A lysine stands out on this target surface: a positive charge on a helix, beside a run of greasy side chains that includes an aromatic ring next to it in sequence. A binder here has to cover the greasy surface and also come to terms with the charge.

The target is the ABM domain-containing protein from Ktedonobacterales, and the binder is a minibinder of 92 residues. All structures and all binding outcomes below are computed; none has been measured, so they should not be read as experimental results.

Target sequence: MNITKVQYTVRAEYAAQNKANIDRVVSELRALQRTDLQYSVFVQDDGKTFIHLPRFASKEAEEVFSSLESFKTFVSELQASQPEVPPQAVHLSIVASTNDMLS

Starting design: NNPPSFFEIAFLLRWYLAMVTKMAKKGKPDYKAAKKAKDAAQNALKEGGFDEAADLVEEIHQMFLKGAPYKKVKAMADKIIATFEKGMKAMQ

The two are predicted to dock like this:
């Protein structure tokens, strides 16, 4: 099971735009009506440190997400915003879950 | 060691390619930032089994270091993305 946390810290003035771009990704994903992926994005109490936690049940689901135009735009604009801390990825293994979709 | 997901690879690769393409267009490179992003993207590609794309990342980075024109850097970035996308389909 491929679980990756991606974390970065944006400049405070970019936080609202970053949330808007993430909303567009989520909207595009919802329009696909897939049941083989989950995608949650969190912001820490500082209002500017974002954590992305996608979960995929298949390589096809990974490709679908990776190919979204809204995802491509999100990454390009994030790079242009010059975040305070650049994106870093950490690989995770599932210890336990109540959600059987991805187990 | 778990291999990276296509999501992780795409994030790091698009991040790097956007960076060097922008730097080539503006003519004000940040070599330290570009090297860090290059290494992250290239390592993720290699660990994911995308050796052809990883080789092209080395090539675009050398183009960037030599001050290649924006049009050439952009074309190579597009080629790398196409190569990565072809690799994803082959691994399904």

The lysine is K72 of the target. Around it, the target's F71, F74, V75 and L78 form a greasy helix face, continued by V6, Y8, P54 and F56 on the strands and by P83, P86 and P87 in a loop. T4 and H91 give one edge a more polar character, while K59, E60, E62 and E63 make another edge charged.

In the starting design, binder helix 1 does most of the work. Its F7, F11 and W15 cover the greasy surface, F6 lies against the charged edge, and E8 reaches T4 and H91. Binder helix 4 adds two salt bridges, E85 to K72 and K89 to E63. This design is the first parent.

## Round 1: E to D at position 8

The replacement ranks worse than the parent, which is kept. Position 8 is near the start of binder helix 1. In the parent, E8 hydrogen-bonds to the target's T4 and H91 and lies against T4, A89 and H91. D8 keeps only its contacts with T4, and the contacts that the binder's N2 and P4 make with H91 disappear too. Aspartate has the same charge on a shorter side chain, so the likely problem is reach.

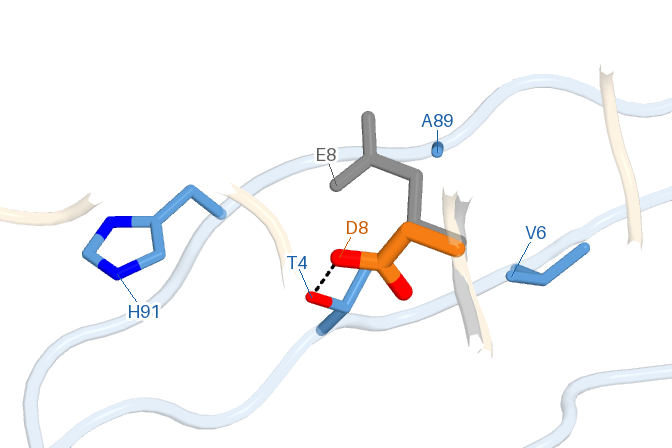
E to D at position 8, near the target's T4, V6, A89 and H91, with the old side chain in gray, the new one in orange and the target's residues in blue. Here and below, any dashes link polar atoms that lie close in one sampled model; a bond that most other predictions lack is treated as absent in the text.

## Round 2: F to L at position 6 and F to I at position 7

With both replacements in place, the design is predicted to bind far worse, and the parent stays. These neighbors open binder helix 1. F6 lies against the target's K59, E62 and E63; L6 loses E63, along with a backbone hydrogen bond to S66. F7 reaches V6, P54, F56, F65 and F71; I7 still touches F56, F65 and F71 but no longer V6 or P54. Both new side chains are greasy but smaller and not aromatic, so they probably fill the site less well. The pair was tested together, so the loss cannot be divided between them.

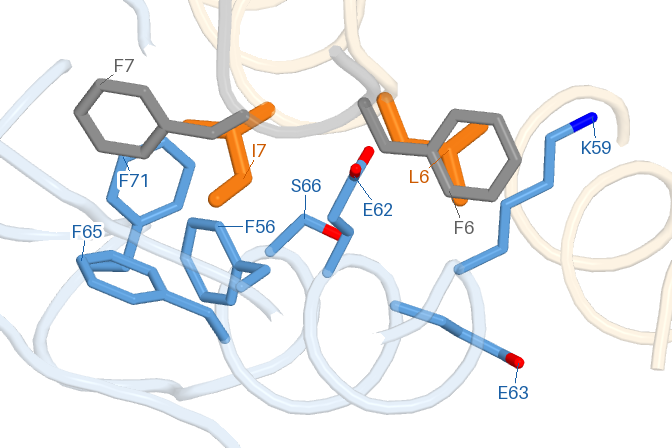
F to L at position 6 and F to I at position 7, beside the target's F56, K59, E62, E63, F65, S66 and F71.

## Round 3: N to H at position 1

This replacement ranks about level with the parent, which does not change. Position 1 is the loose start of the binder chain. Neither N1 nor H1 holds a steady contact with the target, so a larger, ring-bearing side chain has little to act on here. That fits the flat result.

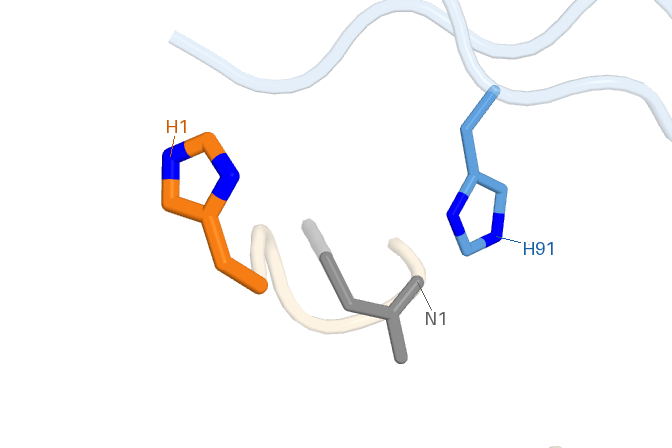
N to H at position 1, with the target's H91 nearby.

## Round 4: E to I at position 85

The modelled interface is essentially unchanged in rank, and the parent is retained. E85, on binder helix 4, forms a salt bridge with the target's K72. I85 cannot, and it only brushes E63 and S67. Elsewhere, the binder's S5 gains a hydrogen bond to T4, A10 comes against S66, and R14 bonds to the backbone of S66, while P4, E8 and F11 each lose a contact. These gains may offset the lost charge pairing, so the round does not show that the salt bridge is worthless, only that the design tolerates losing it.

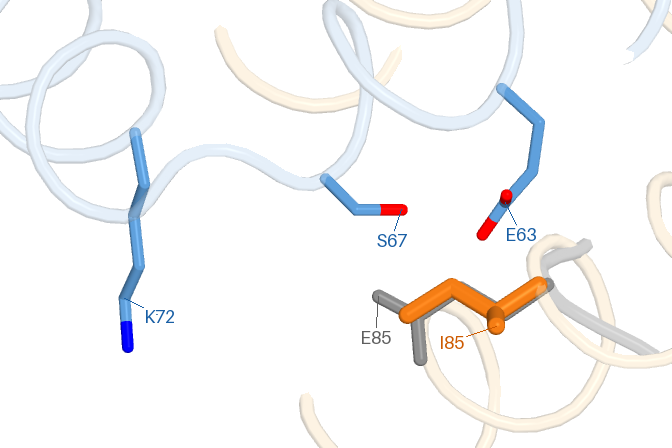
E to I at position 85, near the target's E63, S67 and K72.

## Round 5: P to N at position 3 and W to Y at position 15

The pair ranks better than the parent and replaces it: N3 and Y15 are carried forward. Position 3, in the leading loop, only grazes the target's N2 and H91 before and after. Position 15, on helix 1, faces L78, Q79, P83, P86 and P87, and tyrosine keeps all five contacts despite being smaller than tryptophan. The binder's F7 also reaches Y39 and its L12 reaches P87, but F6 and F7 lose backbone hydrogen bonds to S66, and M88 moves off S66. An aromatic ring evidently still suits this proline-rich surface in the model, but the contacts do not clearly explain the gain, nor which replacement brings it.

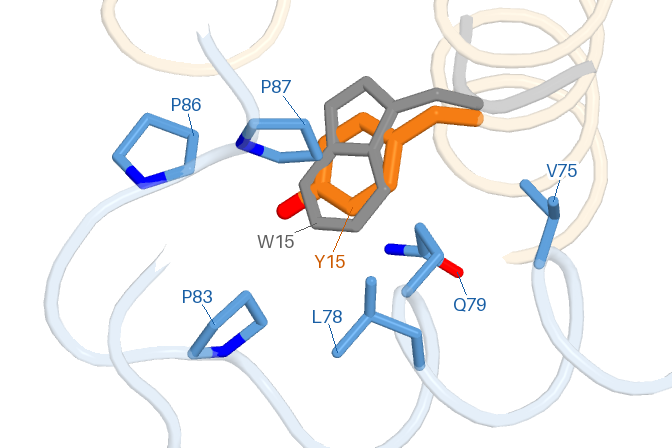
W to Y at position 15, against the target's V75, L78, Q79, P83, P86 and P87.

## Round 6: F to T at position 11 and Y to Q at position 15

Together these replacements rank far worse, and the parent stands. In the parent, F11 is buried among the target's V6, Y8, F71, F74, V75, L78 and P87, while Y15 covers L78, Q79 and the three loop prolines. With T11 and Q15, the model no longer places the binder with any confidence, so there are no new contacts to compare. Two aromatic rings give way to smaller or more polar side chains on a greasy surface, which probably removes much of what anchors the helix. The share owed to each position remains unknown.

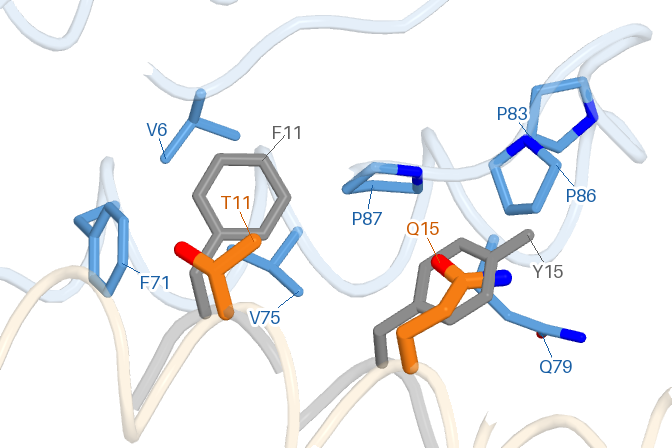
F to T at position 11 and Y to Q at position 15, near the target's V6, F71, V75, Q79, P83, P86 and P87.

## Round 7: M to E at position 91

No real change in rank follows, and the parent is kept. M91 is near the end of binder helix 4, where it just grazes the target's K59. E91 does the same. A negative charge could in principle attract this lysine, but so slight a contact probably gives it little influence.

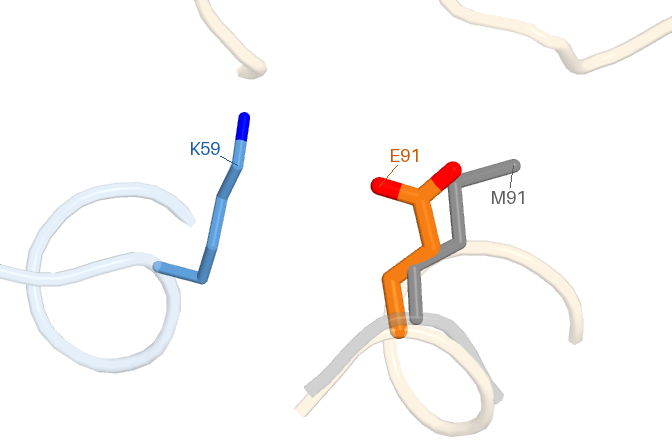
M to E at position 91, close to the target's K59.

## Round 8: A to F at position 10

The replacement is predicted to bind far worse, and the parent carries on. A10 sits on helix 1, lightly touching the target's S66 and F71. F10 settles against S66, but the binder's F6 loses E63 and its Q92 loses E60, while F7 gains a backbone hydrogen bond to E62. A large ring in place of a very small side chain probably crowds this close spot and disturbs its surroundings. One more aromatic is not automatically an advantage, even on a greasy site.

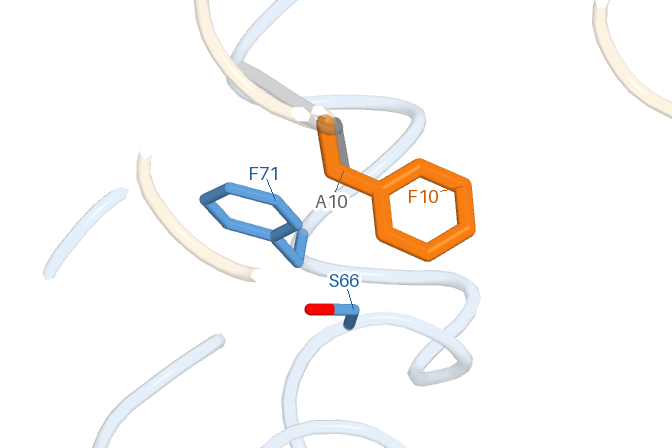
A to F at position 10, beside the target's S66 and F71.

## Round 9: F to L at position 7

Here the modelled interface deteriorates, and the parent remains. F7 lies among the target's V6, Y39, P54, F56, F65 and F71. L7 keeps P54, F56, F65 and F71 and adds S66, but it loses V6 and Y39. The binder's S5 and A10 each gain a contact, and L12 loses P87. Leucine is greasy but lacks the ring, and it probably fills the pocket less completely. This round tests position 7 alone, and so shows that the phenylalanine matters in its own right.

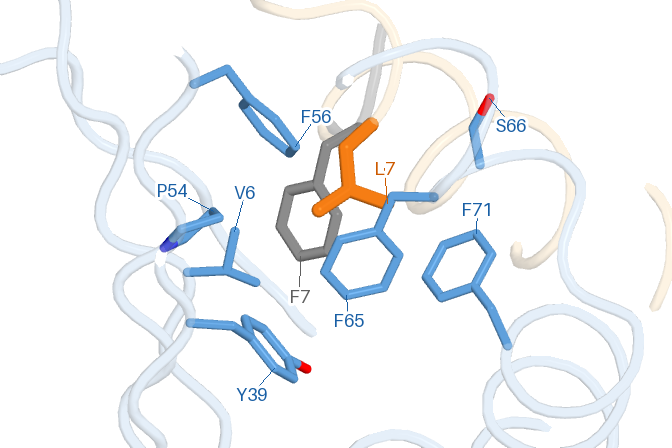
F to L at position 7, surrounded by the target's V6, Y39, P54, F56, F65, S66 and F71.

## Round 10: S to N at position 5 and E to Q at position 8

The double replacement ranks worse, leaving the parent in place. N5, in the leading loop, keeps the hydrogen bond that S5 makes to the target's T4. Q8 still lies against T4 and A89 but loses both its packing and its hydrogen bond with H91. The binder's N2 and P4 let go of H91 as well. Glutamine is close to glutamate in size but carries no charge, which may weaken the hold on the histidine. Because position 5 changes too, that reading stays tentative.

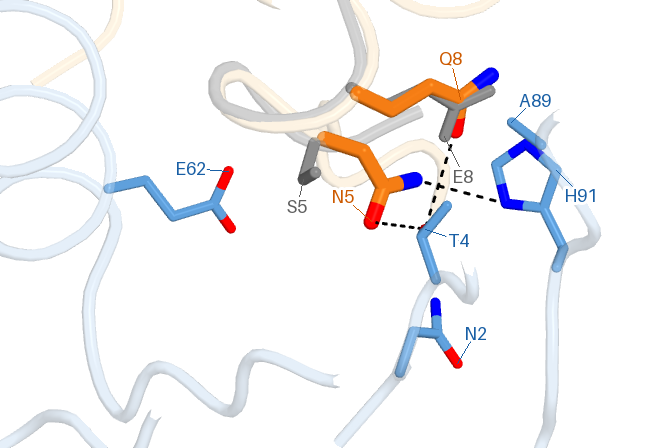
S to N at position 5 and E to Q at position 8, near the target's N2, T4, E62, A89 and H91.

## Round 11: E to M at position 8 and Q to N at position 92

This pair comes out about even with the parent, which is not replaced. M8 keeps the target's T4 and A89 but loses H91, just as glutamine does. N92, in the closing loop, holds E60 and E63 and adds a hydrogen bond to the backbone of E60. The binder's L12 loses P87. Losing the H91 contact therefore does not always lower the predicted rank. The greasy methionine or the extra bond at N92 may compensate, but the contacts cannot say which.

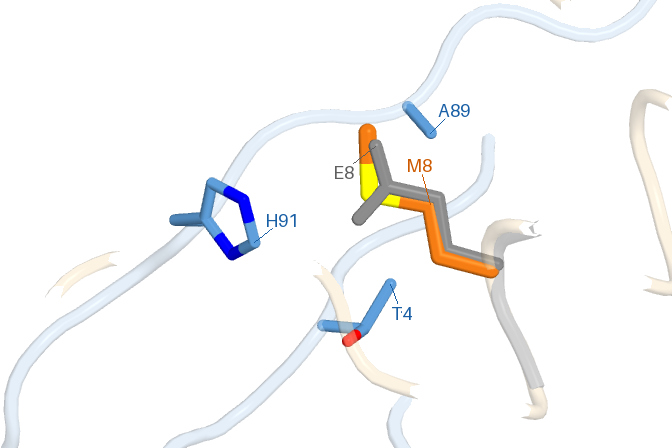
E to M at position 8, facing the target's T4, A89 and H91.

## Round 12: E to S at position 47

The rank hardly moves, and the parent continues. E47, on binder helix 2, only grazes the target's H91, and S47 has no steady contact at all. N1 gains a backbone hydrogen bond to the target's N2. With so little contact to lose, a shorter, uncharged side chain would be expected to matter little.

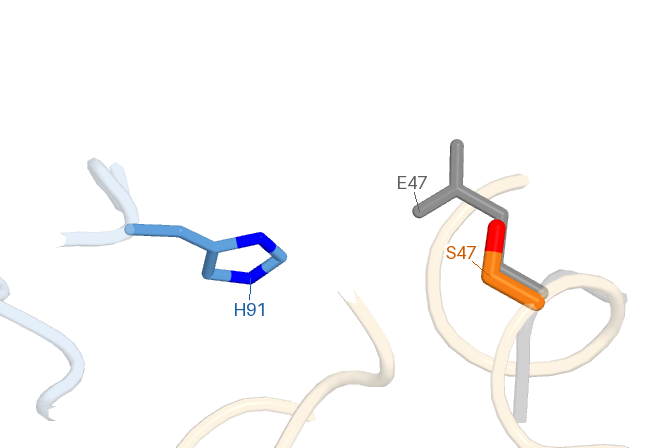
E to S at position 47, with the target's H91 nearby.

## Round 13: R to S at position 14 and A to S at position 18

These two replacements together rank about the same as the parent, so neither is kept. R14, on helix 1, rests on the target's K72 and V75 with its positive charge close to that of the lysine. S14 removes the like charge but keeps only V75. S18 holds Q79 and adds S76. F6 and F7 of the binder regain backbone hydrogen bonds to S66, A10 reaches S66, and L12 loses P87. Relief from the repulsion may be balanced by the loss of a large side chain.

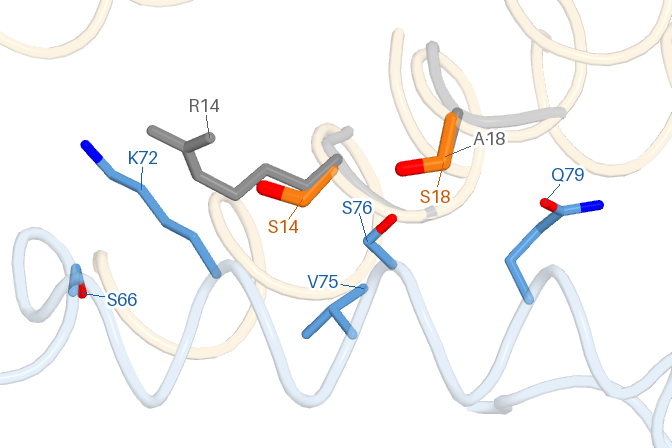
R to S at position 14 and A to S at position 18, by the target's S66, K72, V75, S76 and Q79.

## Round 14: F to M at position 6 and F to Y at position 11

The pair is predicted to bind far worse, and the parent holds its place. M6 keeps the target's K59 and E62 but not E63. Y11 keeps V6, F71, F74, V75 and P87 but loses Y8 and L78. The binder's L12 and Q92 each lose a contact too. Tyrosine is still aromatic, but its added polar hydroxyl probably sits poorly in such a greasy pocket. The change at position 6 may contribute as well.

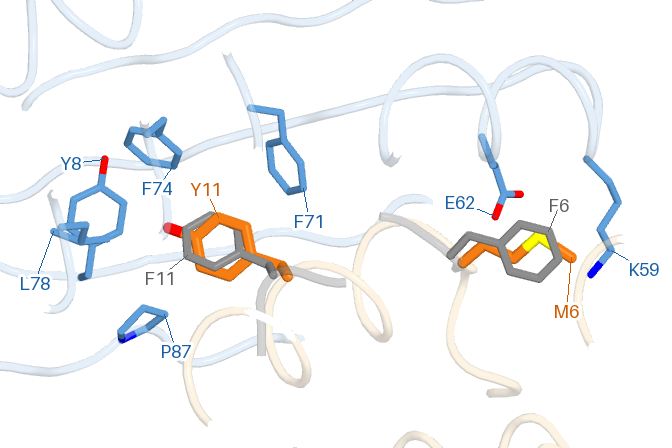
F to M at position 6 and F to Y at position 11, among the target's Y8, K59, E62, F71, F74, L78 and P87.

## Round 15: R to Y at position 14

This replacement ranks better and gives a new parent, with Y14 joining N3 and Y15. R14 touches the target's K72 and V75 and places like charges close together. Y14 keeps both contacts, adds F71, and hydrogen-bonds to the backbone of S66. Backbone hydrogen bonds also appear from N1 to the target's N2 and from F6 and F7 to S66, while L12 loses P87. Serine removes the same charge without a gain, so the benefit probably also depends on tyrosine's large aromatic side chain.

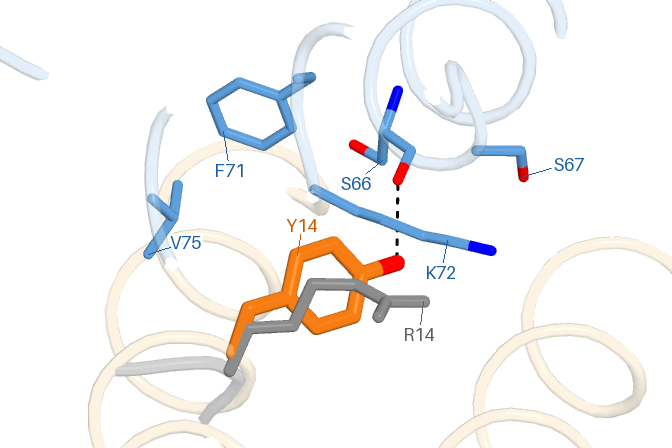
R to Y at position 14, near the target's S66, S67, F71, K72 and V75.

## Round 16: T to A at position 21

The outcome is level with the parent, which is unchanged. T21 lies on helix 1 but has no steady contact with the target, and neither does A21. Trimming a small side chain that does not touch the target would not be expected to alter the interface much.

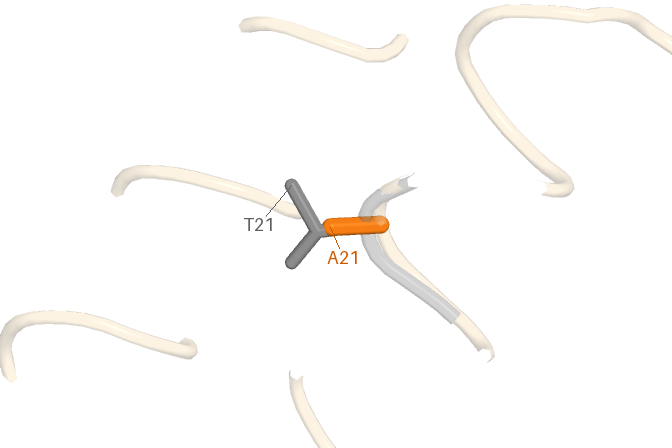
T to A at position 21, where no target residue lies close enough to be drawn.

## The best design

The overall best is the parent from round 15. It differs from the starting design by N3, Y14 and Y15, and is predicted to bind far better.

Final design: NNNPSFFEIAFLLYYYLAMVTKMAKKGKPDYKAAKKAKDAAQNALKEGGFDEAADLVEEIHQMFLKGAPYKKVKAMADKIIATFEKGMKAMQ

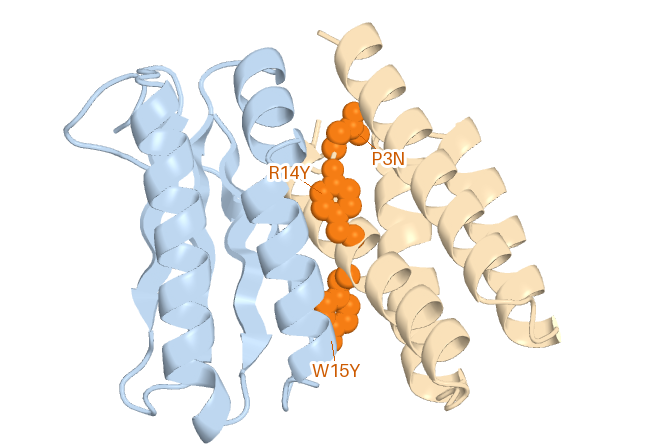
The whole final complex, with the target in pale blue, the binder in pale orange and the side chains that differ from the start as orange spheres.

## What this target wants from a binder

The predictions favor a helix that lays aromatic side chains along the target's greasy face. Position 7 wants phenylalanine: leucine alone ranks worse, and isoleucine appears in a pair that ranks far worse. Phenylalanine also looks best at positions 6 and 11, though every replacement there came with another. Position 15 suits a large aromatic facing the loop prolines; tyrosine is in the best design, but its separate effect is untested.

Position 14, beside K72, favors tyrosine over arginine. Simply removing the positive charge, as serine does, brings no gain in the pair tested. Position 10 should stay small, since phenylalanine there ranks far worse.

At position 8, glutamate is the safe choice near T4 and H91. Aspartate ranks worse, glutamine ranks worse in a pair, and methionine holds level in another. The salt bridge from E85 to K72 appears dispensable, at least when other contacts can adjust. Positions 1, 21, 47 and 91 barely meet the target, and the single replacements tried there change little. Above all, the predictions advise against shrinking the central aromatics, adding polarity among them, or forcing bulk into the tight spot at position 10.